A lysine projects from one helix of the target, a universal stress protein family protein from Desulfatibacillum, with a leucine, a glutamate and a phenylalanine close by. The starting design, a 94-residue minibinder, lays its second helix across this patch and pairs its third strand with a neighbouring target strand. Every structure and change in binding described here is a computed prediction, with no assay behind it.

Target sequence: MKKVLVGMDSRTENFWPFIYAVNLAKRVQMKLYVLLVMSPQRSPSESEKGPQGGSSFRKRLETLISDGRSMGISIEYYIANGSFKEELMGLIQDQEISLLVLGAPPAGTRGDLEKMDSLLEEIKFRTSCRIEVVHPRNPAQEKIRNG

Starting binder: MEEEFDSVERLAILARRKGRDRDGRYYLDLMVPPEDFRKVVSRALRILFDEDFDIPGVVFEVWNDDDDDPDYTNIIIYSDDEDDLLEVLRRLLA

A model of the two together, with the target as the first chain:
């Protein structure tokens, strides 16, 4: 059975990588692993968007996970507070993940781009895991619709 | 400046596979040698991170095909639209 990891960062507010992975799982038998890495603290002026910020994003993600499980998809869900790269690498190695699905890096600093570049390089040379970085097909549909 | 072969022609030479997958997506499979990996990945990430990026539905994939030379990385770009795919390739070469 293919093991697919969806790596999510609380700063992105982007469900598309999860939606993409669920759509794959509807066509091919696979086990989904979802890792949400909570960023500790951002600038207060750049806090998470929306009325409840990261809490709202996490609740929406958990609703989507519950919906996926109702459809018969095997989904394991992990929340971590550490380094995005370290948490992903650990889970890839521990669970022998064959495919990692990521969204585009958040708009931000050059440091975020360099972290993603370092992550992709480390995964490429230390594992046999395939990596897909996905963009939404329709930005207006990034909001999750139940139906 | 010729040392990188950093033109459309070089990536076209490296692009060993192209076509459509079973879902009807257009793809271009670049077989990237290890010395070019960081450059190609970094440029792809810069394109994806660009504020002006407006090409929907692009997927950037990194892996090794079991049937290919293990020293090379398959970097695959998918798109529903062939012109969009060529535009991503053009940006990678710029």
């Amino acid at each position: 059975m293919k093991k697919v990891l969806v790596g999510m960062d609380s700063r992105t507010e982007n469900f598309w990588p999860f939606i993409y992975a669920v759509n794959l799982a509807k066509r091919v038998q696979m086990k989904l692993y979802v890792l949400l890495v909570m960023s500790p603290q951002r600038s207060p002026s750049e806090s998470e968007k929306g009325p409840q910020g990261g809490s709202s994003f996490r609740k929406r993600l958990e609703t989507l996970i519950s919906d996926g499980r109702s459809m018969g998809i095997s989904i394991e869900y992990y929340i971590a507070n550490g380094s995005f790269k370290e948490e992903l690498m650990g889970l890839i190695q521990d669970q022998e993940i064959s495919l990692l699905v990521l969204g585009a890096p958040p708009a931000g600093t050059r440091g975020d781009l360099e972290k993603m570049d370092s992550l992709l390089e480390e995964i490429k040379f230390r594992t046999s895991c395939r990596i897909e970085v996905v963009h939404p097909r329709n930005p207006a549909q990034e909001k999750i619709r139940n139906g | 400046m010729e040392e990188e072969f950093d033109s459309v022609e070089r990536l076209a030479i490296l692009a060993r596979r192209k076509g459509r997958d079973r879902d009807g997506r257009y793809y271009l499979d670049l077989m990237v040698p290890p010395e070019d990996f960081r450059k190609v990945v970094s440029r792809a990430l810069r394109i994806l991170f660009d504020e002006d990026f407006d090409i929907p539905g692009v997927v950037f994939e990194v892996w090794n095909d079991d049937d290919d030379d293990p020293d090379y990385t398959n970097i695959i770009i998918y798109s529903d639209d062939e012109d969009d795919l060529l535009e991503v390739l053009r940006r990678l070469l710029a």

All mutations are in the binder, and any residue numbered above 100 is the target's. Each variant is compared with the parent, the best design up to that point.

The first variant has lysine in place of both Phe37 and Arg38, and predicted affinity falls sharply. In the parent's second helix, Phe37 rests against the target's Glu121, Lys124 and Phe125, while Arg38 forms a salt bridge with Glu121. The variant cannot be placed reliably on the target. Losing the ring and bringing positive charge near Lys124 may both contribute.

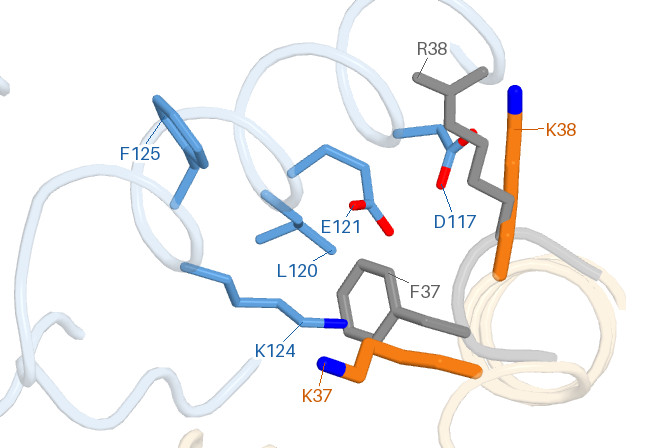
Lysines at 37 and 38 near Glu121, Lys124 and Phe125, with old side chains gray, new ones orange and target residues blue. These views use one predicted model apiece and draw its polar contacts as dashes; the description keeps to bonds found in a majority of the models.

With histidine in place of Arg38 and tryptophan in place of Leu45, predicted affinity falls. Leu45, further along the same helix, lies against the target's Met116, Asp117 and Leu120. No dependable complex emerges, but tryptophan may crowd that space, and the shorter, mostly neutral histidine is a poor substitute in a salt bridge.

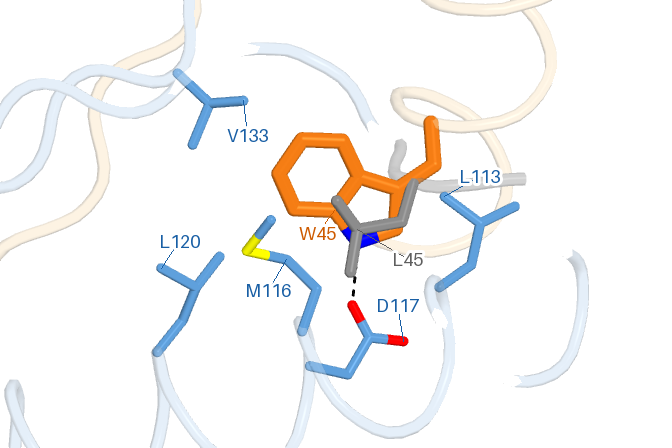
Tryptophan in place of Leu45, near Met116, Asp117 and Leu120.

Histidine in place of Asp23, together with isoleucine in place of Phe37, brings a large fall in predicted affinity. The parent's Asp23 reaches from a loop to form a salt bridge with the target's Arg27. The variant's position is uncertain, though isoleucine plausibly lacks the reach and flat face that the ring offers Phe125.

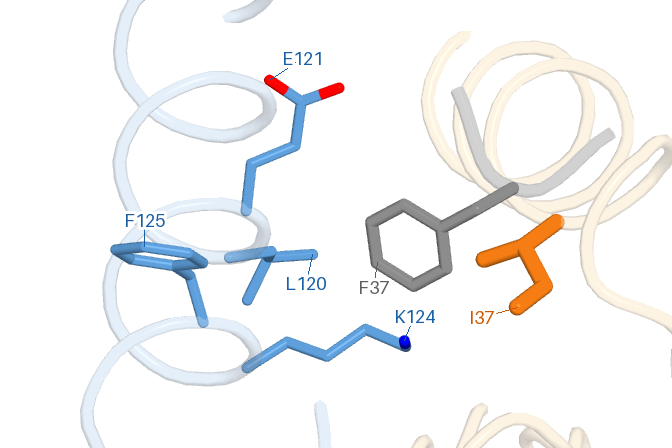
Isoleucine in place of Phe37, near Glu121, Lys124 and Phe125.

Predicted affinity falls steeply with methionine in place of Arg38 and lysine in place of Arg46. Again the binder has no trustworthy placement. Methionine cannot form the salt bridge to Glu121, while lysine preserves the positive charge near the target's Arg110, so position 38 is the likelier cause.

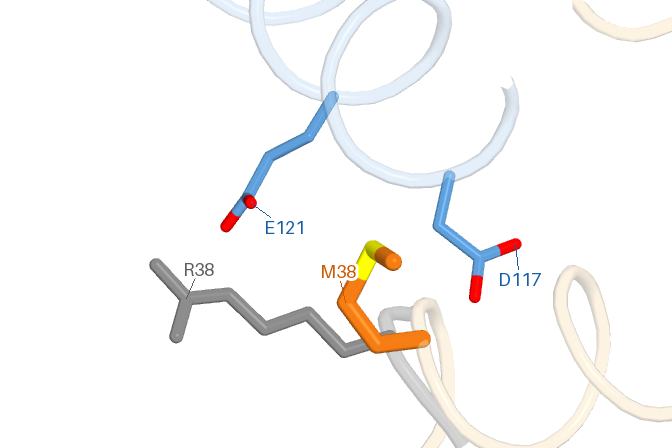
Methionine in place of Arg38, near Asp117 and Glu121.

Given phenylalanine in place of Asp23 and isoleucine in place of Val62, predicted affinity rises. Phe23 leans on the target's Arg27, trading a salt bridge for packing. On the third strand, Ile62 keeps valine's backbone hydrogen bond and packing with Ile131 and also reaches Leu120. Added nonpolar contact may outweigh the loss of the binder's Ser42 hydrogen bond to Asp117 and Phe60 packing on Val133. This variant becomes the parent.

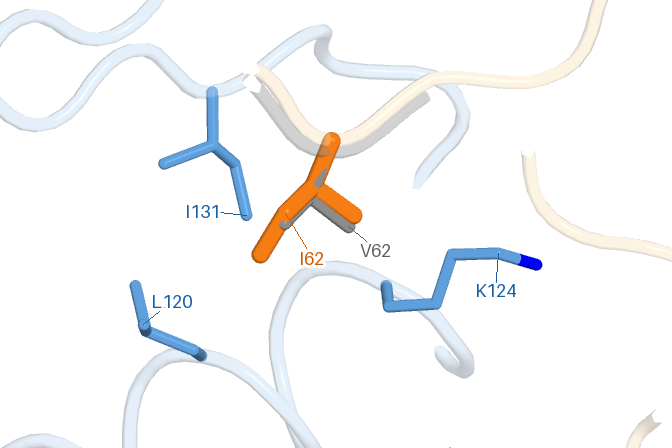
Isoleucine in place of Val62, with Leu120, Lys124 and Ile131.

Phenylalanine in place of Glu61 and lysine in place of Asn64 make predicted affinity fall a long way. Glu61, on the pairing strand, forms a salt bridge with Arg130, and Asn64, in the following loop, hydrogen-bonds to Lys124. The variant's complex is too uncertain to read, but lysine could repel Lys124, and a ring may suit the charged strand surface poorly.

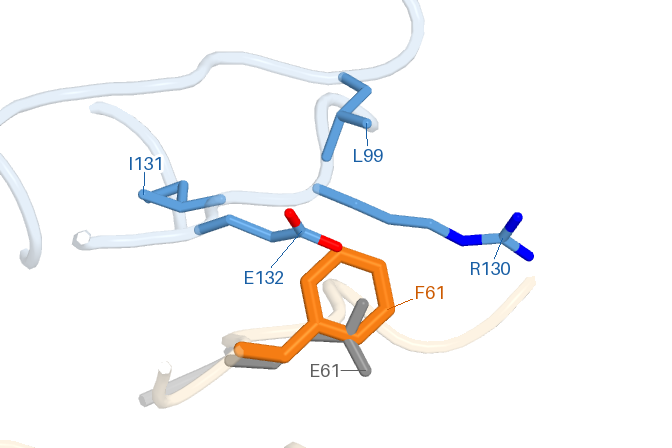
Phenylalanine in place of Glu61, near Arg130, Ile131 and Glu132.

With valine in place of Arg25 and glutamate in place of Arg46, predicted affinity falls. Arg25, on the binder's second strand, hydrogen-bonds to the target's Tyr20, which valine's side chain cannot do. Position 46 only grazes Leu113 with either charge, so the lost bond is the more visible explanation.

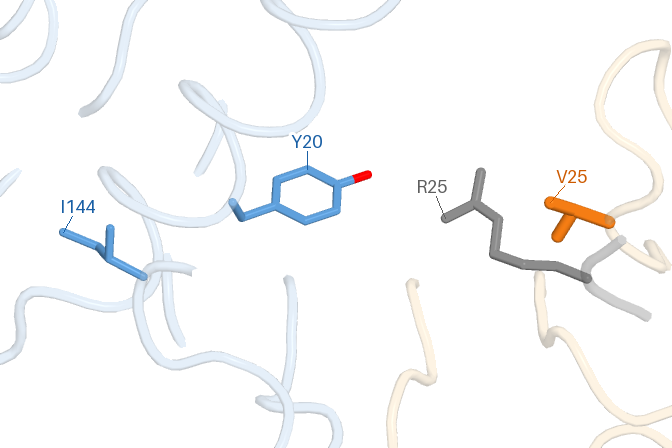
Valine in place of Arg25, near the target's Tyr20.

A large fall in predicted affinity follows leucine in place of Phe37 and glutamine in place of Arg38. Neither new side chain keeps a lasting hold on the target, so both the packing around Phe125 and the salt bridge to Glu121 vanish. The binder's Ser42 regains its bond to Asp117, apparently too little to compensate.

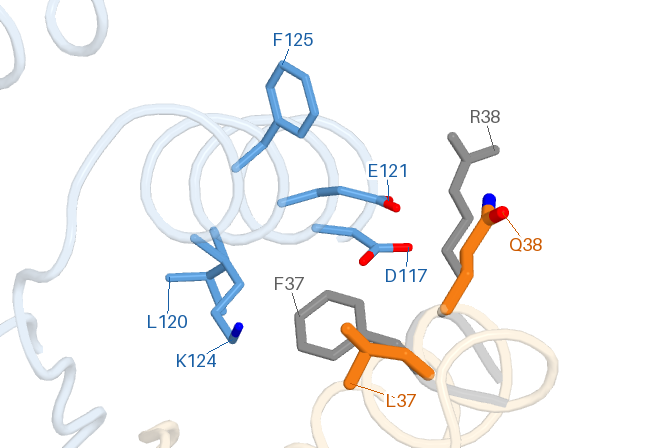
Leucine at 37 and glutamine at 38, near Glu121, Lys124 and Phe125.

Predicted affinity rises with aspartate in place of Pro34 and alanine in place of Glu61. Asp34, in the second helix, meets Phe125, where proline had no stable contact. Alanine gives up the salt bridge to Arg130 but removes a negative charge beside Glu132, which may ease the strand pairing. The binder's Phe60 returns to Val133, and Ile62 reaches Lys124. Both mutations carry forward, with their separate shares unknown.

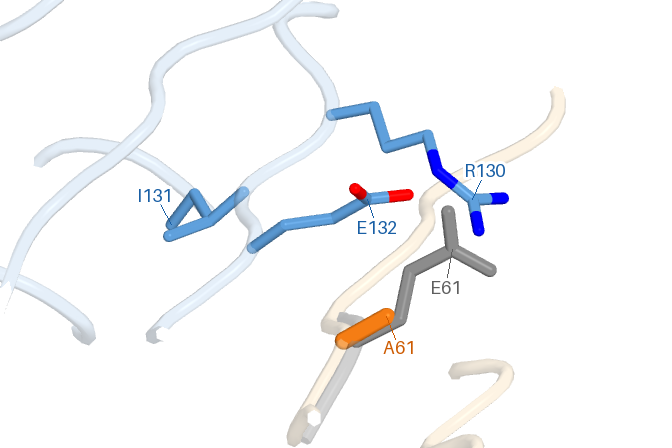
Alanine in place of Glu61, with Arg130, Ile131 and Glu132.

When the binder takes glutamine in place of Phe49 and isoleucine in place of Val58, predicted affinity rises. From the second helix, Phe49 covered Ala104, Pro105, Leu113, Val133 and His135. Glutamine lies instead along the target loop from Pro105 to Ala107, still touching Leu113, and hydrogen-bonds to the backbone of Pro106 and Thr109. An amide can satisfy exposed backbone groups as a ring cannot. Ile58, in a loop, retains the backbone bond to His135, and the pair joins the parent.

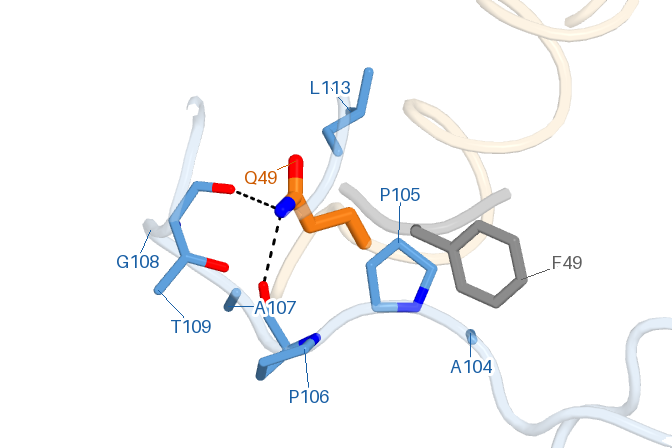
Glutamine in place of Phe49, beside Pro105, Pro106, Ala107 and Thr109.

Lysine in place of Phe37 with arginine in place of Val41 sends predicted affinity far down. These residues sit a helical turn apart, and both touch Leu120 in the parent. No reliable arrangement is found for the variant, probably because charged side chains are costly to bury against leucine.

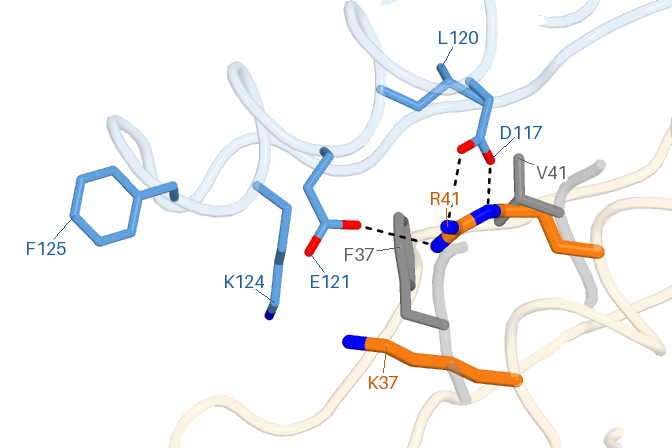
Lysine at 37 and arginine at 41, near Leu120, Lys124 and Phe125.

For glycine in place of Ile55 and aspartate in place of Gly57, predicted affinity falls. Both lie in the loop before the pairing strand. Position 55 loses its faint contact with His135, position 57 loses its backbone hydrogen bond to Pro136, and the binder's Phe53 leaves His135. That bond may need a backbone shape that comes most easily to glycine.

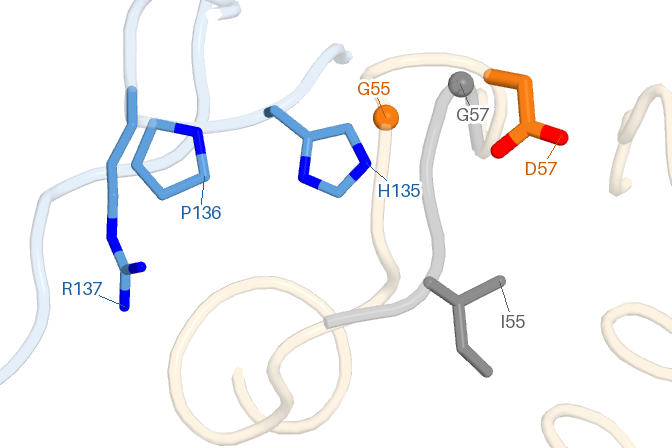
Glycine at 55 and aspartate at 57, near His135, Pro136 and Arg137.

Arginine in place of Ala61 and lysine in place of Tyr78 produce a fall in predicted affinity. Arg61 gains a salt bridge to Glu132 but sits near the like-charged Arg130, mirroring glutamate's conflict at this position. On the fourth strand, Lys78 loses tyrosine's hydrogen bond to Arg130 and finds no steady partner.

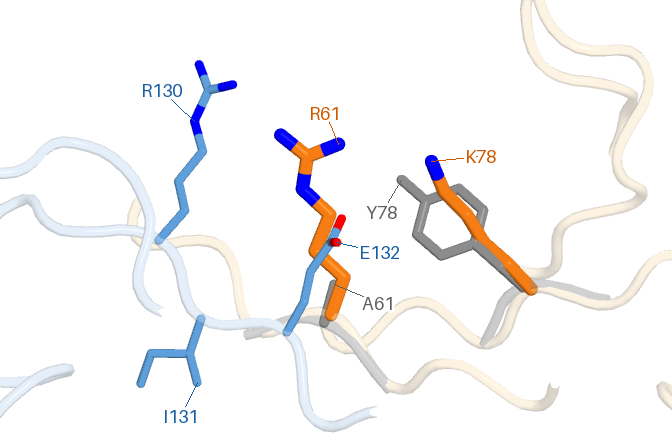
Arginine at 61 and lysine at 78, near Arg130 and Glu132.

Predicted affinity also falls with lysine in place of both Ser42 and Tyr78. Lys42, in the second helix, exchanges a hydrogen bond to Asp117 for a salt bridge to Glu114, and Lys78 pairs with Glu132. These new bridges seem not to repay the lost bond to Arg130 and the loosened packing, as the binder's Phe37 leaves Phe125 and Ile62 leaves Lys124.

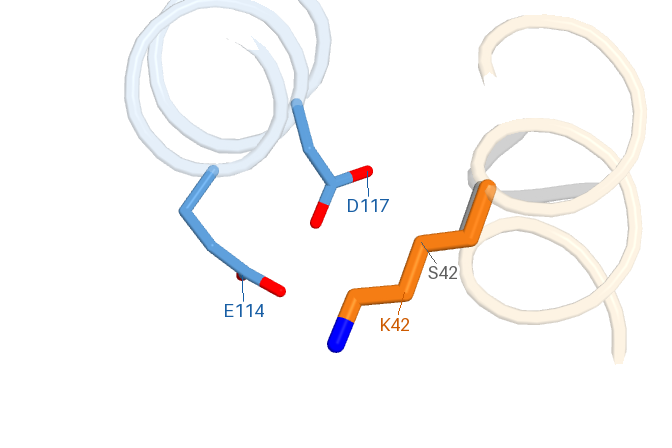
Lysine in place of Ser42, with Glu114 and Asp117.

With glutamate in place of Gly57 and phenylalanine in place of Ala61, the fall in predicted affinity is large. The backbone bond to Pro136 disappears, as it did with aspartate. Phe61 settles against Glu132, but the binder's Arg25 loses the target's Tyr20 and Leu45 loses Asp117, suggesting a wider shift in the fit.

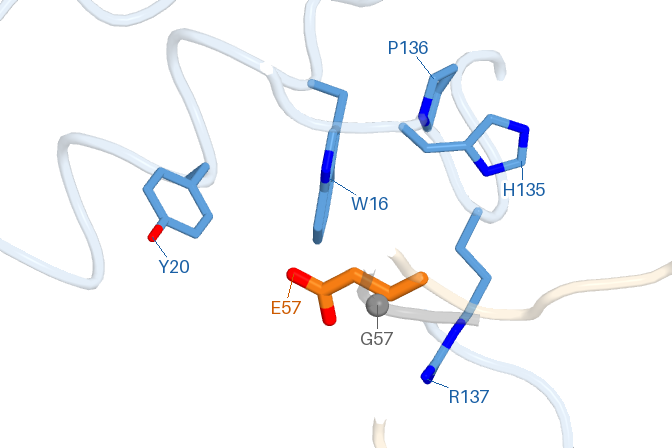
Glutamate in place of Gly57, near His135, Pro136 and Arg137.

Aspartate in place of Arg22 and glutamate in place of Thr73 leave predicted affinity falling heavily. Loop position 22 only brushes the target's Val28 either way. On the fourth strand, Glu73 turns threonine's hydrogen bond to Lys124 into a salt bridge. However, the binder's Phe37 loses Leu120 and Phe125, and Asp34 loses Phe125, so disturbed helix packing is a plausible cause.

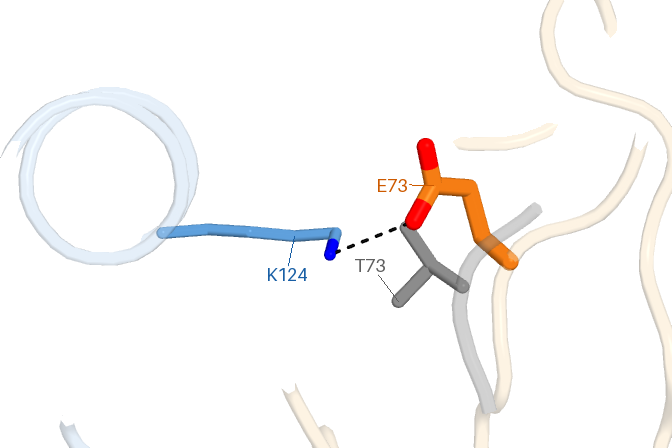
Glutamate in place of Thr73, with Lys124.

Predicted affinity falls with aspartate in place of Asn64 and isoleucine in place of Asp80. Asp64 forms a salt bridge with Lys124 where asparagine made a hydrogen bond. Ile80, in a loop, forfeits the salt bridge to Arg137, and the binder's Tyr78 loses its bond to Arg130. These losses may outweigh the new pairing.

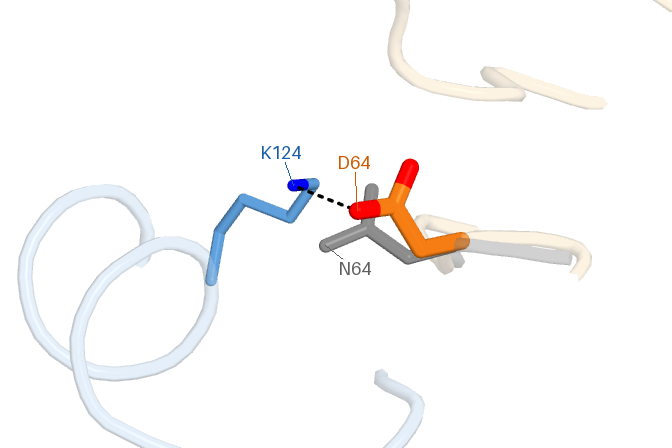
Aspartate in place of Asn64, with Lys124.

The best design overall carries Phe23, Asp34, Gln49, Ile58, Ala61 and Ile62. Its predicted affinity is far above that of the start, and its interface is modelled with confidence.

Final binder: MEEEFDSVERLAILARRKGRDRFGRYYLDLMVPDEDFRKVVSRALRILQDEDFDIPGIVFAIWNDDDDDPDYTNIIIYSDDEDDLLEVLRRLLA

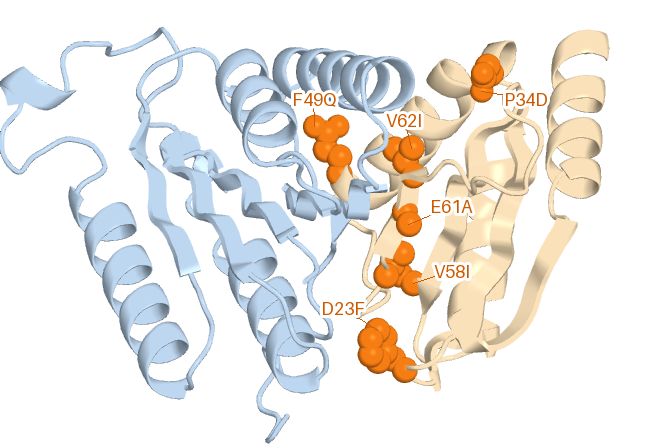
The final complex, with the target pale blue, the binder pale orange and side chains that differ from the start as orange spheres.

The predictions favor a binder that covers the target's Leu120 and Phe125 with nonpolar side chains, led by phenylalanine at 37 and supported by Val41, Leu45 and Ile62. Around this core they favor arginine at 38 for Glu121, glutamine at 49 for the backbone of Pro106 and Thr109, and neutral polar residues at 64 and 73 for Lys124. They also favor continuous backbone pairing from Ile131 to Pro136, with glycine at 57 and a small, uncharged residue at 61. At the rim, the binder's Phe23, Arg25, Tyr78 and Asp80 meet the target's Arg27, Tyr20, Arg130 and Arg137 respectively.

Because mutations come in pairs, each preference is an inference. The predictions argue against replacing Phe37, Arg38 or Gly57, against placing charge over Leu120, and against adding salt bridges at the expense of existing packing or hydrogen bonds.